# Designing a minibinder for an RNA polymerase sigma factor

The target is an RNA polymerase sigma factor from Calycomorphotria hydatis.

Target sequence: MSPIPRPFETHDTSGGGAHDSRRKSLFTNEFASSYWQVYAYVLTLVPQGNDADDVMQDVAVVLWEKFDEFEPGTSFGNWARAIAFRVARAFARKKTKSLGYGLDEDVLRQLAQVQSGTSELLELRQAYLNECLDRLSADDRNFVFACESKHGSVAELARQQKKPQRKLYHRLDRIRQRLAACVQHFLAKGDME

Starting binder sequence: MKPEEYAEKLFKESRKILEEAYEKKEINPEVLAKASLFQEAFQLYKSGDEDKFRIWGFVFPPP

This is the structural model for those sequences.
Amino acid sequence: MSPIPRPFETHDTSGGGAHDSRRKSLFTNEFASSYWQVYAYVLTLVPQGNDADDVMQDVAVVLWEKFDEFEPGTSFGNWARAIAFRVARAFARKKTKSLGYGLDEDVLRQLAQVQSGTSELLELRQAYLNECLDRLSADDRNFVFACESKHGSVAELARQQKKPQRKLYHRLDRIRQRLAACVQHFLAKGDME
Amino acid sequence: MKPEEYAEKLFKESRKILEEAYEKKEINPEVLAKASLFQEAFQLYKSGDEDKFRIWGFVFPPP
């Protein structure tokens, strides 16, 4: 799996000293944390061939050039998606001129709005899942991680407890249902209490 | 299935869904929601928090 591209990684601008170093570090951190979210947004708007990769390259350049306009304390992902929309729109217009057909701008805006709304919902689901995991008893939470984490094994845990694997899977299924219901409850209420 | 193979499968499926919908001019909210769900699972894996990725897949398995 490829690493996240780092814009200007091979460029060393020798001006500015500590300010340039801090600016690069801040940008790199923000871009890395939002990269795949922005890529998913771009892919939704320009899904064909290598178009998303080409647009994403242009987006990265613009984000770096305009980083001083980003307001600290606000969402970098939202700011980056606004820029990505403009870059994708320009790309789509150029492709339409070259091919004689392409997506209408009103359709492109609708796609962008739906994708952003879906992305916000999925982010809420992640936050609610973390809350629901915290609401499990310590025994249930430890059990889920003993089974499902990177180093987890139902087979090993079943051997240690001298229980059939089927019984552990039944317990896992009950916990999955409770977690899913808990997340759905928060989505329906919009309350993180 | 290995987590990395599963994540790559989800990414490929999300891309295929979008490409086909674009070519058929059938892009709609249902298509976007399905593609976004697969991309979110892939994004969790790429974040490097494999435990969260595994728990996400445990609670919300792909269709």

All structures and binding outcomes here are computed predictions, and none has been measured in an experiment.

## Charged and polar positions on the binder's helices

The first design puts isoleucine in place of Leu37 and leucine in place of Glu50, and its predicted hold on the target is looser. In the starting binder, which is the baseline, Leu37 on helix 2 only grazes target Leu122 and Arg125, while Glu50 on helix 3 forms a salt bridge with target Lys150. Leucine cannot pair with that charge, which may contribute. However, the design has no reliable modelled pose and the swaps come together, so neither can be blamed alone. Both are dropped.

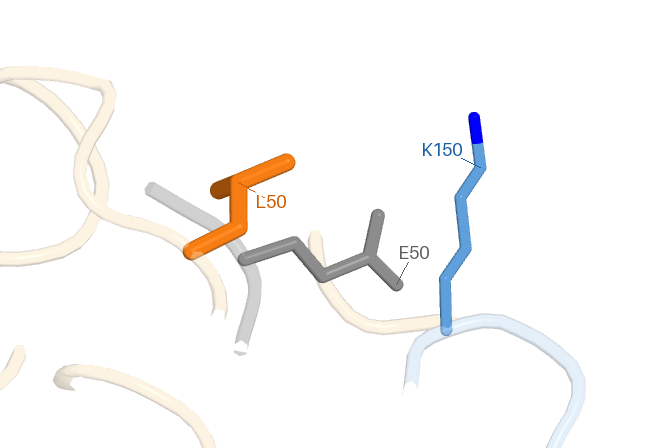
Leucine in place of binder Glu50 beside target Lys150, with the old side chain gray, the new one orange and the target's residues blue. Only one of the repeated predictions is pictured each time, with dashes for its possible hydrogen bonds; the text follows the consensus of the predictions, so the two can differ.

With tyrosine in place of Glu19 and threonine in place of Lys52, predicted affinity stays about level. Glu19, on helix 1, rests against target Pro47 and hydrogen-bonds to the backbone of Gly49. Tyrosine lies against Pro47 and Gln48 but lacks that bond, and binder Arg15 also loses its bond to Gly49. Position 52 merely trades a faint contact with target Asn130 for one with Gln126. Added packing and a new salt bridge between binder Glu40 and target Arg125 may offset the losses. The baseline is unchanged.

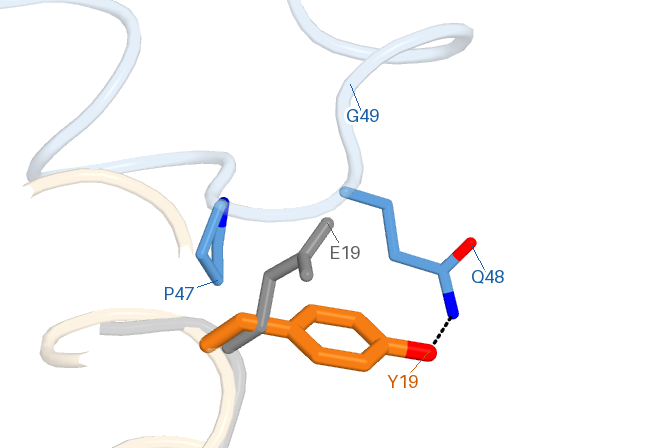
Tyrosine in place of binder Glu19, with target Pro47, Gln48 and Gly49.

Isoleucine in place of Glu8, together with proline in place of Glu19, is predicted to leave the binder binding less tightly. Both sit on helix 1, where Glu8 touches target Met1. Proline lacks the backbone NH that a helix needs, so it could distort the segment facing the target's Pro47 loop. With a second swap present and no dependable pose, this remains an inference. Neither swap is kept.

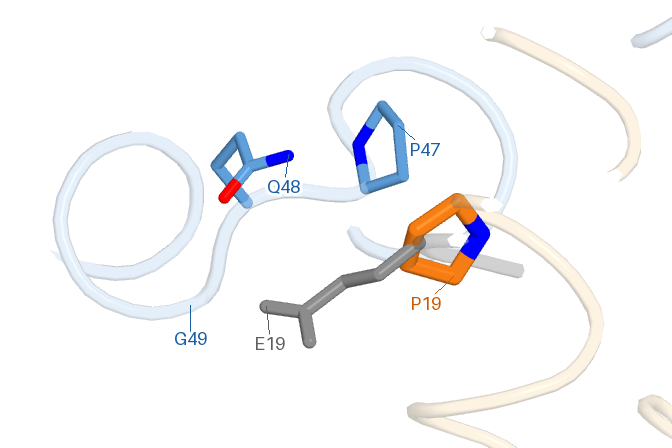
Proline in place of binder Glu19, with target Pro47, Gln48 and Gly49.

For this binder, lysine in place of Ser47 is predicted to be roughly neutral. Neither side chain makes a lasting contact with the target from this spot on helix 2, so the new charge has no partner there. Binder Phe11 picks up a contact with target Met1, to no evident benefit, and the baseline stands.

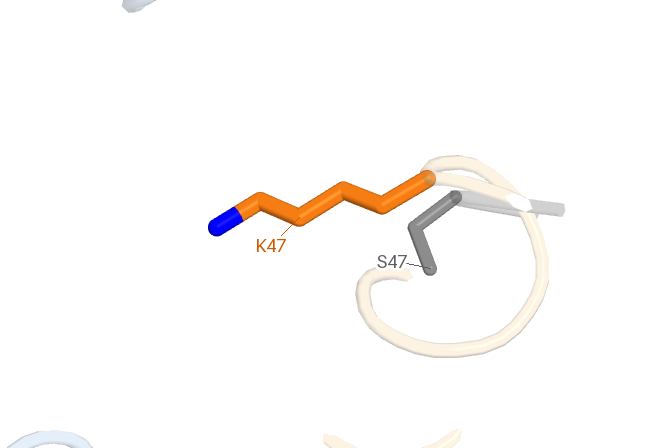
Lysine in place of binder Ser47, with no target residue near enough to draw.

## Packing from helices 2 and 3

Methionine in place of Leu32 brings little change in predicted binding. From helix 2, both side chains fit against target Thr44, Leu111 and Val114. This largely nonpolar patch appears to accept a flexible chain as readily as leucine, without rewarding the extra length. Leu32 stays.

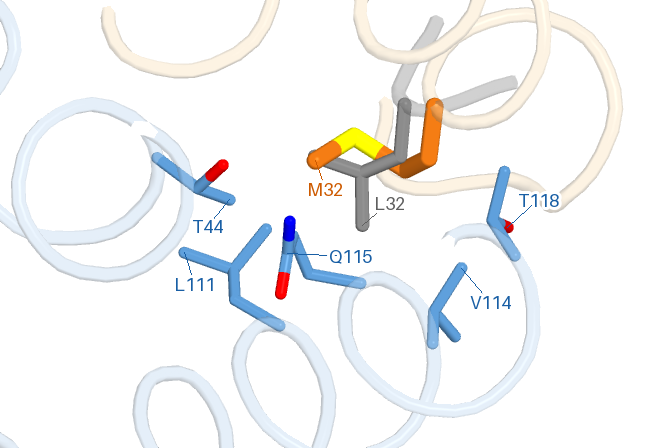
Methionine in place of binder Leu32, with target Thr44, Leu111, Val114, Gln115 and Thr118.

The next design has leucine in place of Lys25 and histidine in place of Phe58, and its modelled grip is neither tighter nor looser. In the loop after helix 1, Lys25 has no steady partner, and leucine only brushes target Leu103. On helix 3, Phe58 lies against target Val144, Glu148, Leu172 and Arg176. Histidine gives up the nonpolar partners but hydrogen-bonds to Glu148 and Arg176. Polar bonding may thus compensate for lost packing, although contacts shift elsewhere too. The swaps are not carried forward.

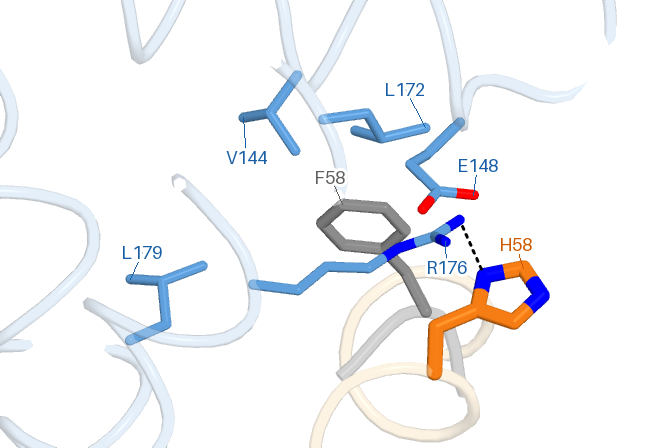
Histidine in place of binder Phe58, with target Val144, Glu148, Leu172, Arg176 and Leu179.

## The surface around target Leu122 and Gln126

With phenylalanine in place of Glu40 and lysine in place of Ser47, predicted affinity rises sharply. Glu40, on helix 2, lies against target Leu122 and Gln126. Phenylalanine keeps these partners and adds Glu123, while Lys47 now forms a salt bridge with Glu123 and binder Trp56 gains contact with Leu122. An aromatic ring plausibly covers the leucine better than a carboxylate does, and it removes a negative charge near Glu123. Lysine alone made little difference earlier, which points to the phenylalanine or to the combination. This design becomes the baseline.

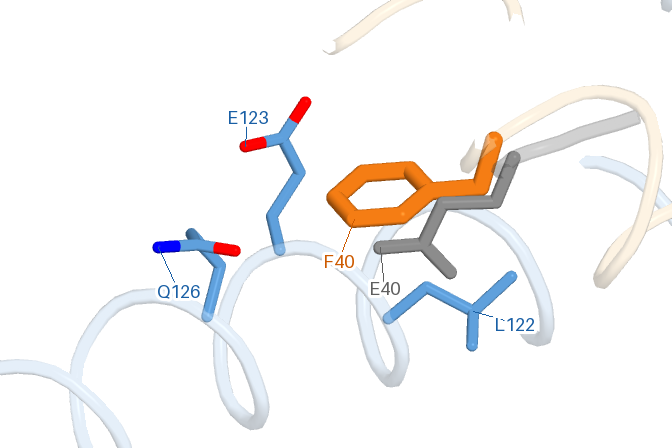
Phenylalanine in place of binder Glu40, with target Leu122, Glu123 and Gln126.

Serine in place of Lys47 is expected to leave binding about as tight as the new baseline's. The salt bridge with target Glu123 disappears, as do binder Trp56's contacts with Leu122, Arg125 and Gln126. This design differs from the starting binder only by Phe40, so the large predicted gain can be assigned to that residue. The baseline retains Lys47, although its salt bridge seems to add little.

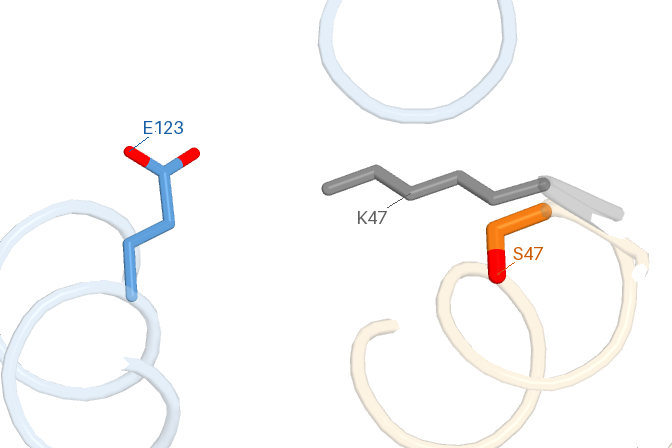
Serine in place of binder Lys47, with target Glu123.

Phenylalanine in place of Trp56, on helix 3, is also close to neutral for predicted binding. Tryptophan touches target Leu122, Arg125 and Gln126. The smaller ring keeps Arg125 and Gln126 and exchanges Leu122 for Leu129, and binder Lys47 loses its salt bridge. Either aromatic side chain seems able to cover this surface. Trp56 remains.

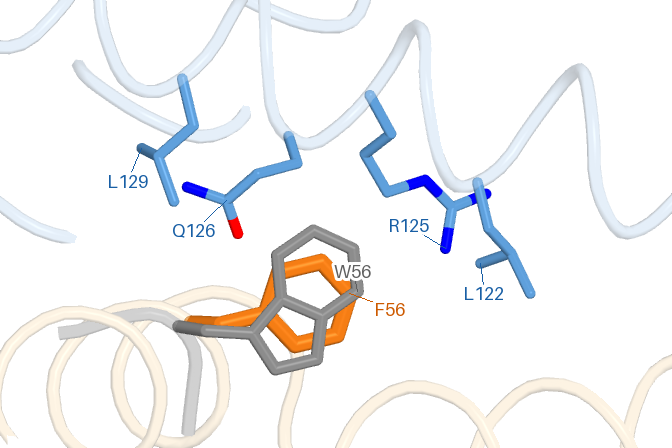
Phenylalanine in place of binder Trp56, with target Leu122, Arg125, Gln126 and Leu129.

Glutamine in place of Leu37, with phenylalanine in place of Leu44, gives a much poorer predicted binder. These helix 2 leucines flank Phe40, with Leu37 lightly touching target Leu122 and Leu44 resting on Gln126. A polar group at one position or extra bulk at the other could disturb the fit, but no trustworthy pose emerges to distinguish them. Both designs that alter Leu37 fare worse in the predictions, though each carries another swap. The leucines stay.

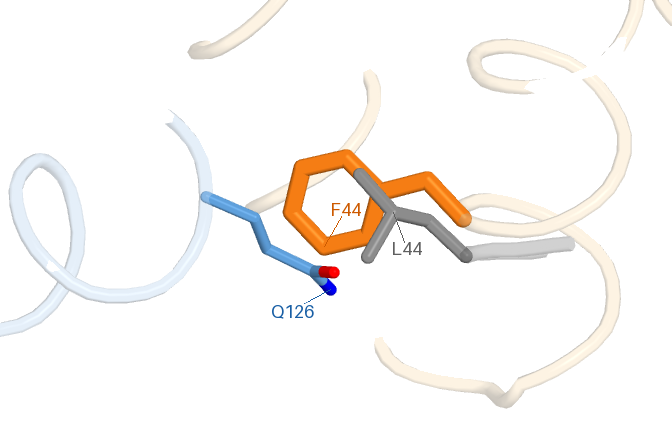
Phenylalanine in place of binder Leu44, with target Gln126.

With leucine in place of Phe40, the predicted hold is far looser, and the binder has no well-defined position on the target. Leucine is hydrophobic too, so nonpolar character alone seems insufficient. The broad, flat ring probably spans target Leu122, Glu123 and Gln126 in a way that neither leucine nor the original glutamate can. The baseline keeps Phe40.

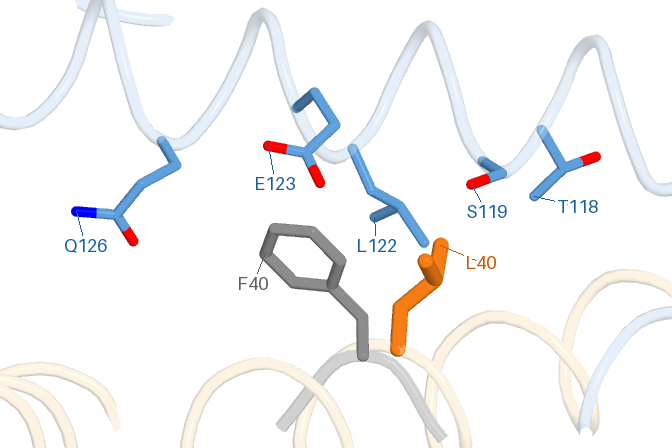
Leucine in place of binder Phe40, laid onto the earlier design's pose, with target Thr118, Ser119, Leu122, Glu123 and Gln126.

## The target's Pro47 loop and the patches at Phe145 and Val114

Aspartate in place of Glu19 lowers predicted affinity. The charge is the same, but the shorter side chain hardly reaches target Pro47 and makes no hydrogen bond to Gly49. Binder Lys47's salt bridge also lapses. The earlier tyrosine design lacked the Gly49 bond without a net cost, so lost packing, or aspartate's weaker preference for helices, is the likelier explanation. Glu19 is retained.

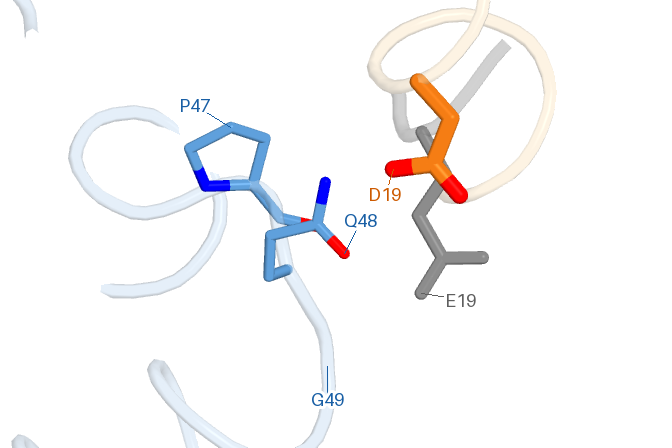
Aspartate in place of binder Glu19, with target Pro47, Gln48 and Gly49.

With glutamate in place of Asp51 and tryptophan in place of Ile55, both on helix 3, the binder is predicted to bind more tightly. In the baseline, Ile55 touches only target Leu133. Tryptophan extends across Leu133, Leu136, Arg141, Val144, Phe145 and Leu179. Asp51 touches target Ser149 and bonds to the backbone of Lys150, whereas glutamate lies against Phe145. Binder Glu50 and Arg54 lose some packing, while Phe58 gains a backbone hydrogen bond to target Arg176. Filling a mostly hydrophobic pocket with a large ring is an attractive explanation, but neither swap is tested alone. Both enter the baseline.

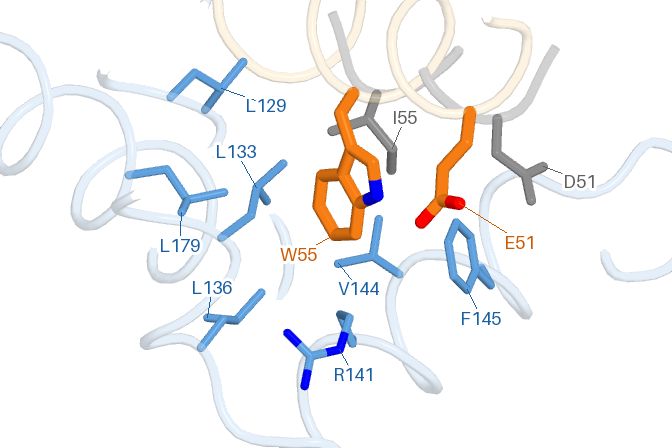
Tryptophan in place of binder Ile55 and glutamate in place of Asp51, with target Leu129, Leu133, Leu136, Arg141, Val144, Phe145 and Leu179.

Isoleucine in place of Leu32 helps predicted binding. It keeps leucine's contacts with target Thr44, Leu111 and Val114 and adds Gln115, while binder Ile27 gains a contact with target Leu103. Leucine and isoleucine are the same size, and methionine brought no gain on an earlier baseline, so shape probably matters here. Branching close to the backbone may suit the patch better. Ile32 joins the baseline.

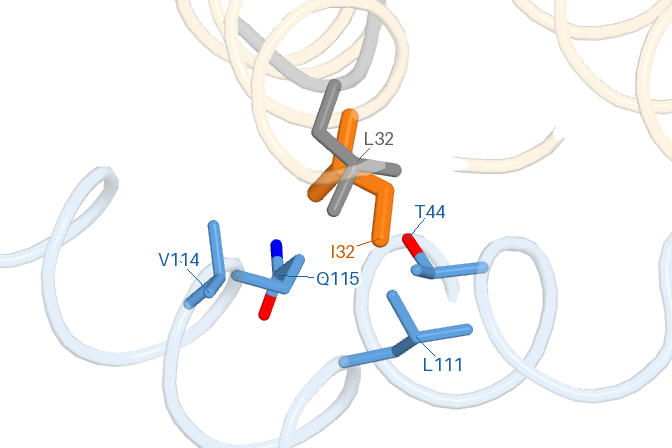
Isoleucine in place of binder Leu32, with target Thr44, Leu111, Val114 and Gln115.

Glutamine in place of Arg15, with valine in place of Gln43, makes a much weaker predicted binder. Arg15, on helix 1, lies along target Leu43 and bonds to the backbone of Gly49. Glutamine instead touches Pro47 and bonds to Gln48. On helix 2, valine keeps Gln43's contact with target Trp36 but exchanges Gln37 for Ala40. Binder Phe11, Leu18 and Glu19 lose contacts with target Tyr39, Leu43 and Gly49, respectively, despite gains for binder Tyr22 and Lys25 near target Val107. The pattern suggests that helix 1 has shifted, though either swap could be responsible. Both are discarded.

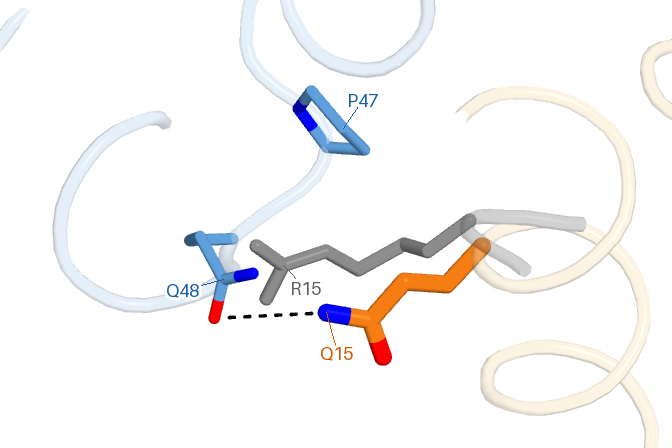
Glutamine in place of binder Arg15, with the old binder laid onto the new pose and target Pro47 and Gln48 drawn.

## The interface as a whole

The best design carries Ile32, Phe40, Lys47, Glu51 and Trp55. It is predicted to bind far better than the starting binder, with a confidently modelled interface.

Final binder sequence: MKPEEYAEKLFKESRKILEEAYEKKEINPEVIAKASLFQFAFQLYKKGDEEKFRWWGFVFPPP

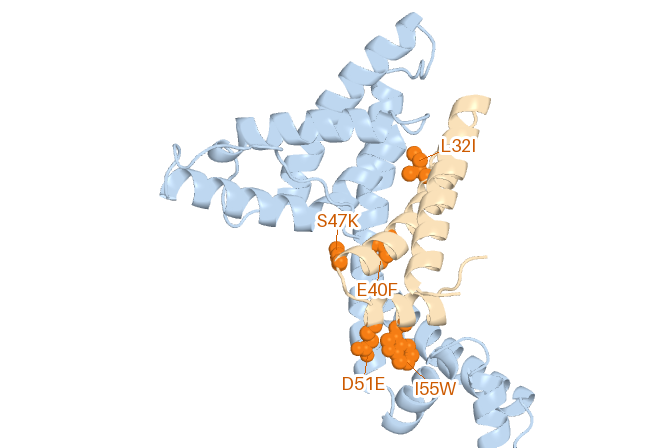
The whole final complex, with the target pale blue, the binder pale orange and the side chains that differ from the start as orange spheres.

The predictions favor nonpolar side chains matched in shape to each target patch. The clearest case is phenylalanine at binder position 40, over target Leu122, Glu123 and Gln126. Isoleucine is preferred at position 32, against target Leu111 and Val114. Tryptophan at 55, accompanied by glutamate at 51, suits the pocket around target Val144 and Phe145. Binder position 56 accepts either aromatic ring tried, position 58 tolerates histidine in a paired swap, and position 47 does about as well with serine as with lysine.

On binder helix 1, the predictions favor keeping Arg15 along target Leu43 and a side chain at position 19 long enough to reach the Pro47 loop. They disfavor aspartate at 19 and leucine or glutamate at 40. Paired swaps also counsel against proline at 19 and against replacing binder Glu8, Arg15, Leu37, Gln43, Leu44 or Glu50 with the residues tried, although the individual costs remain unresolved.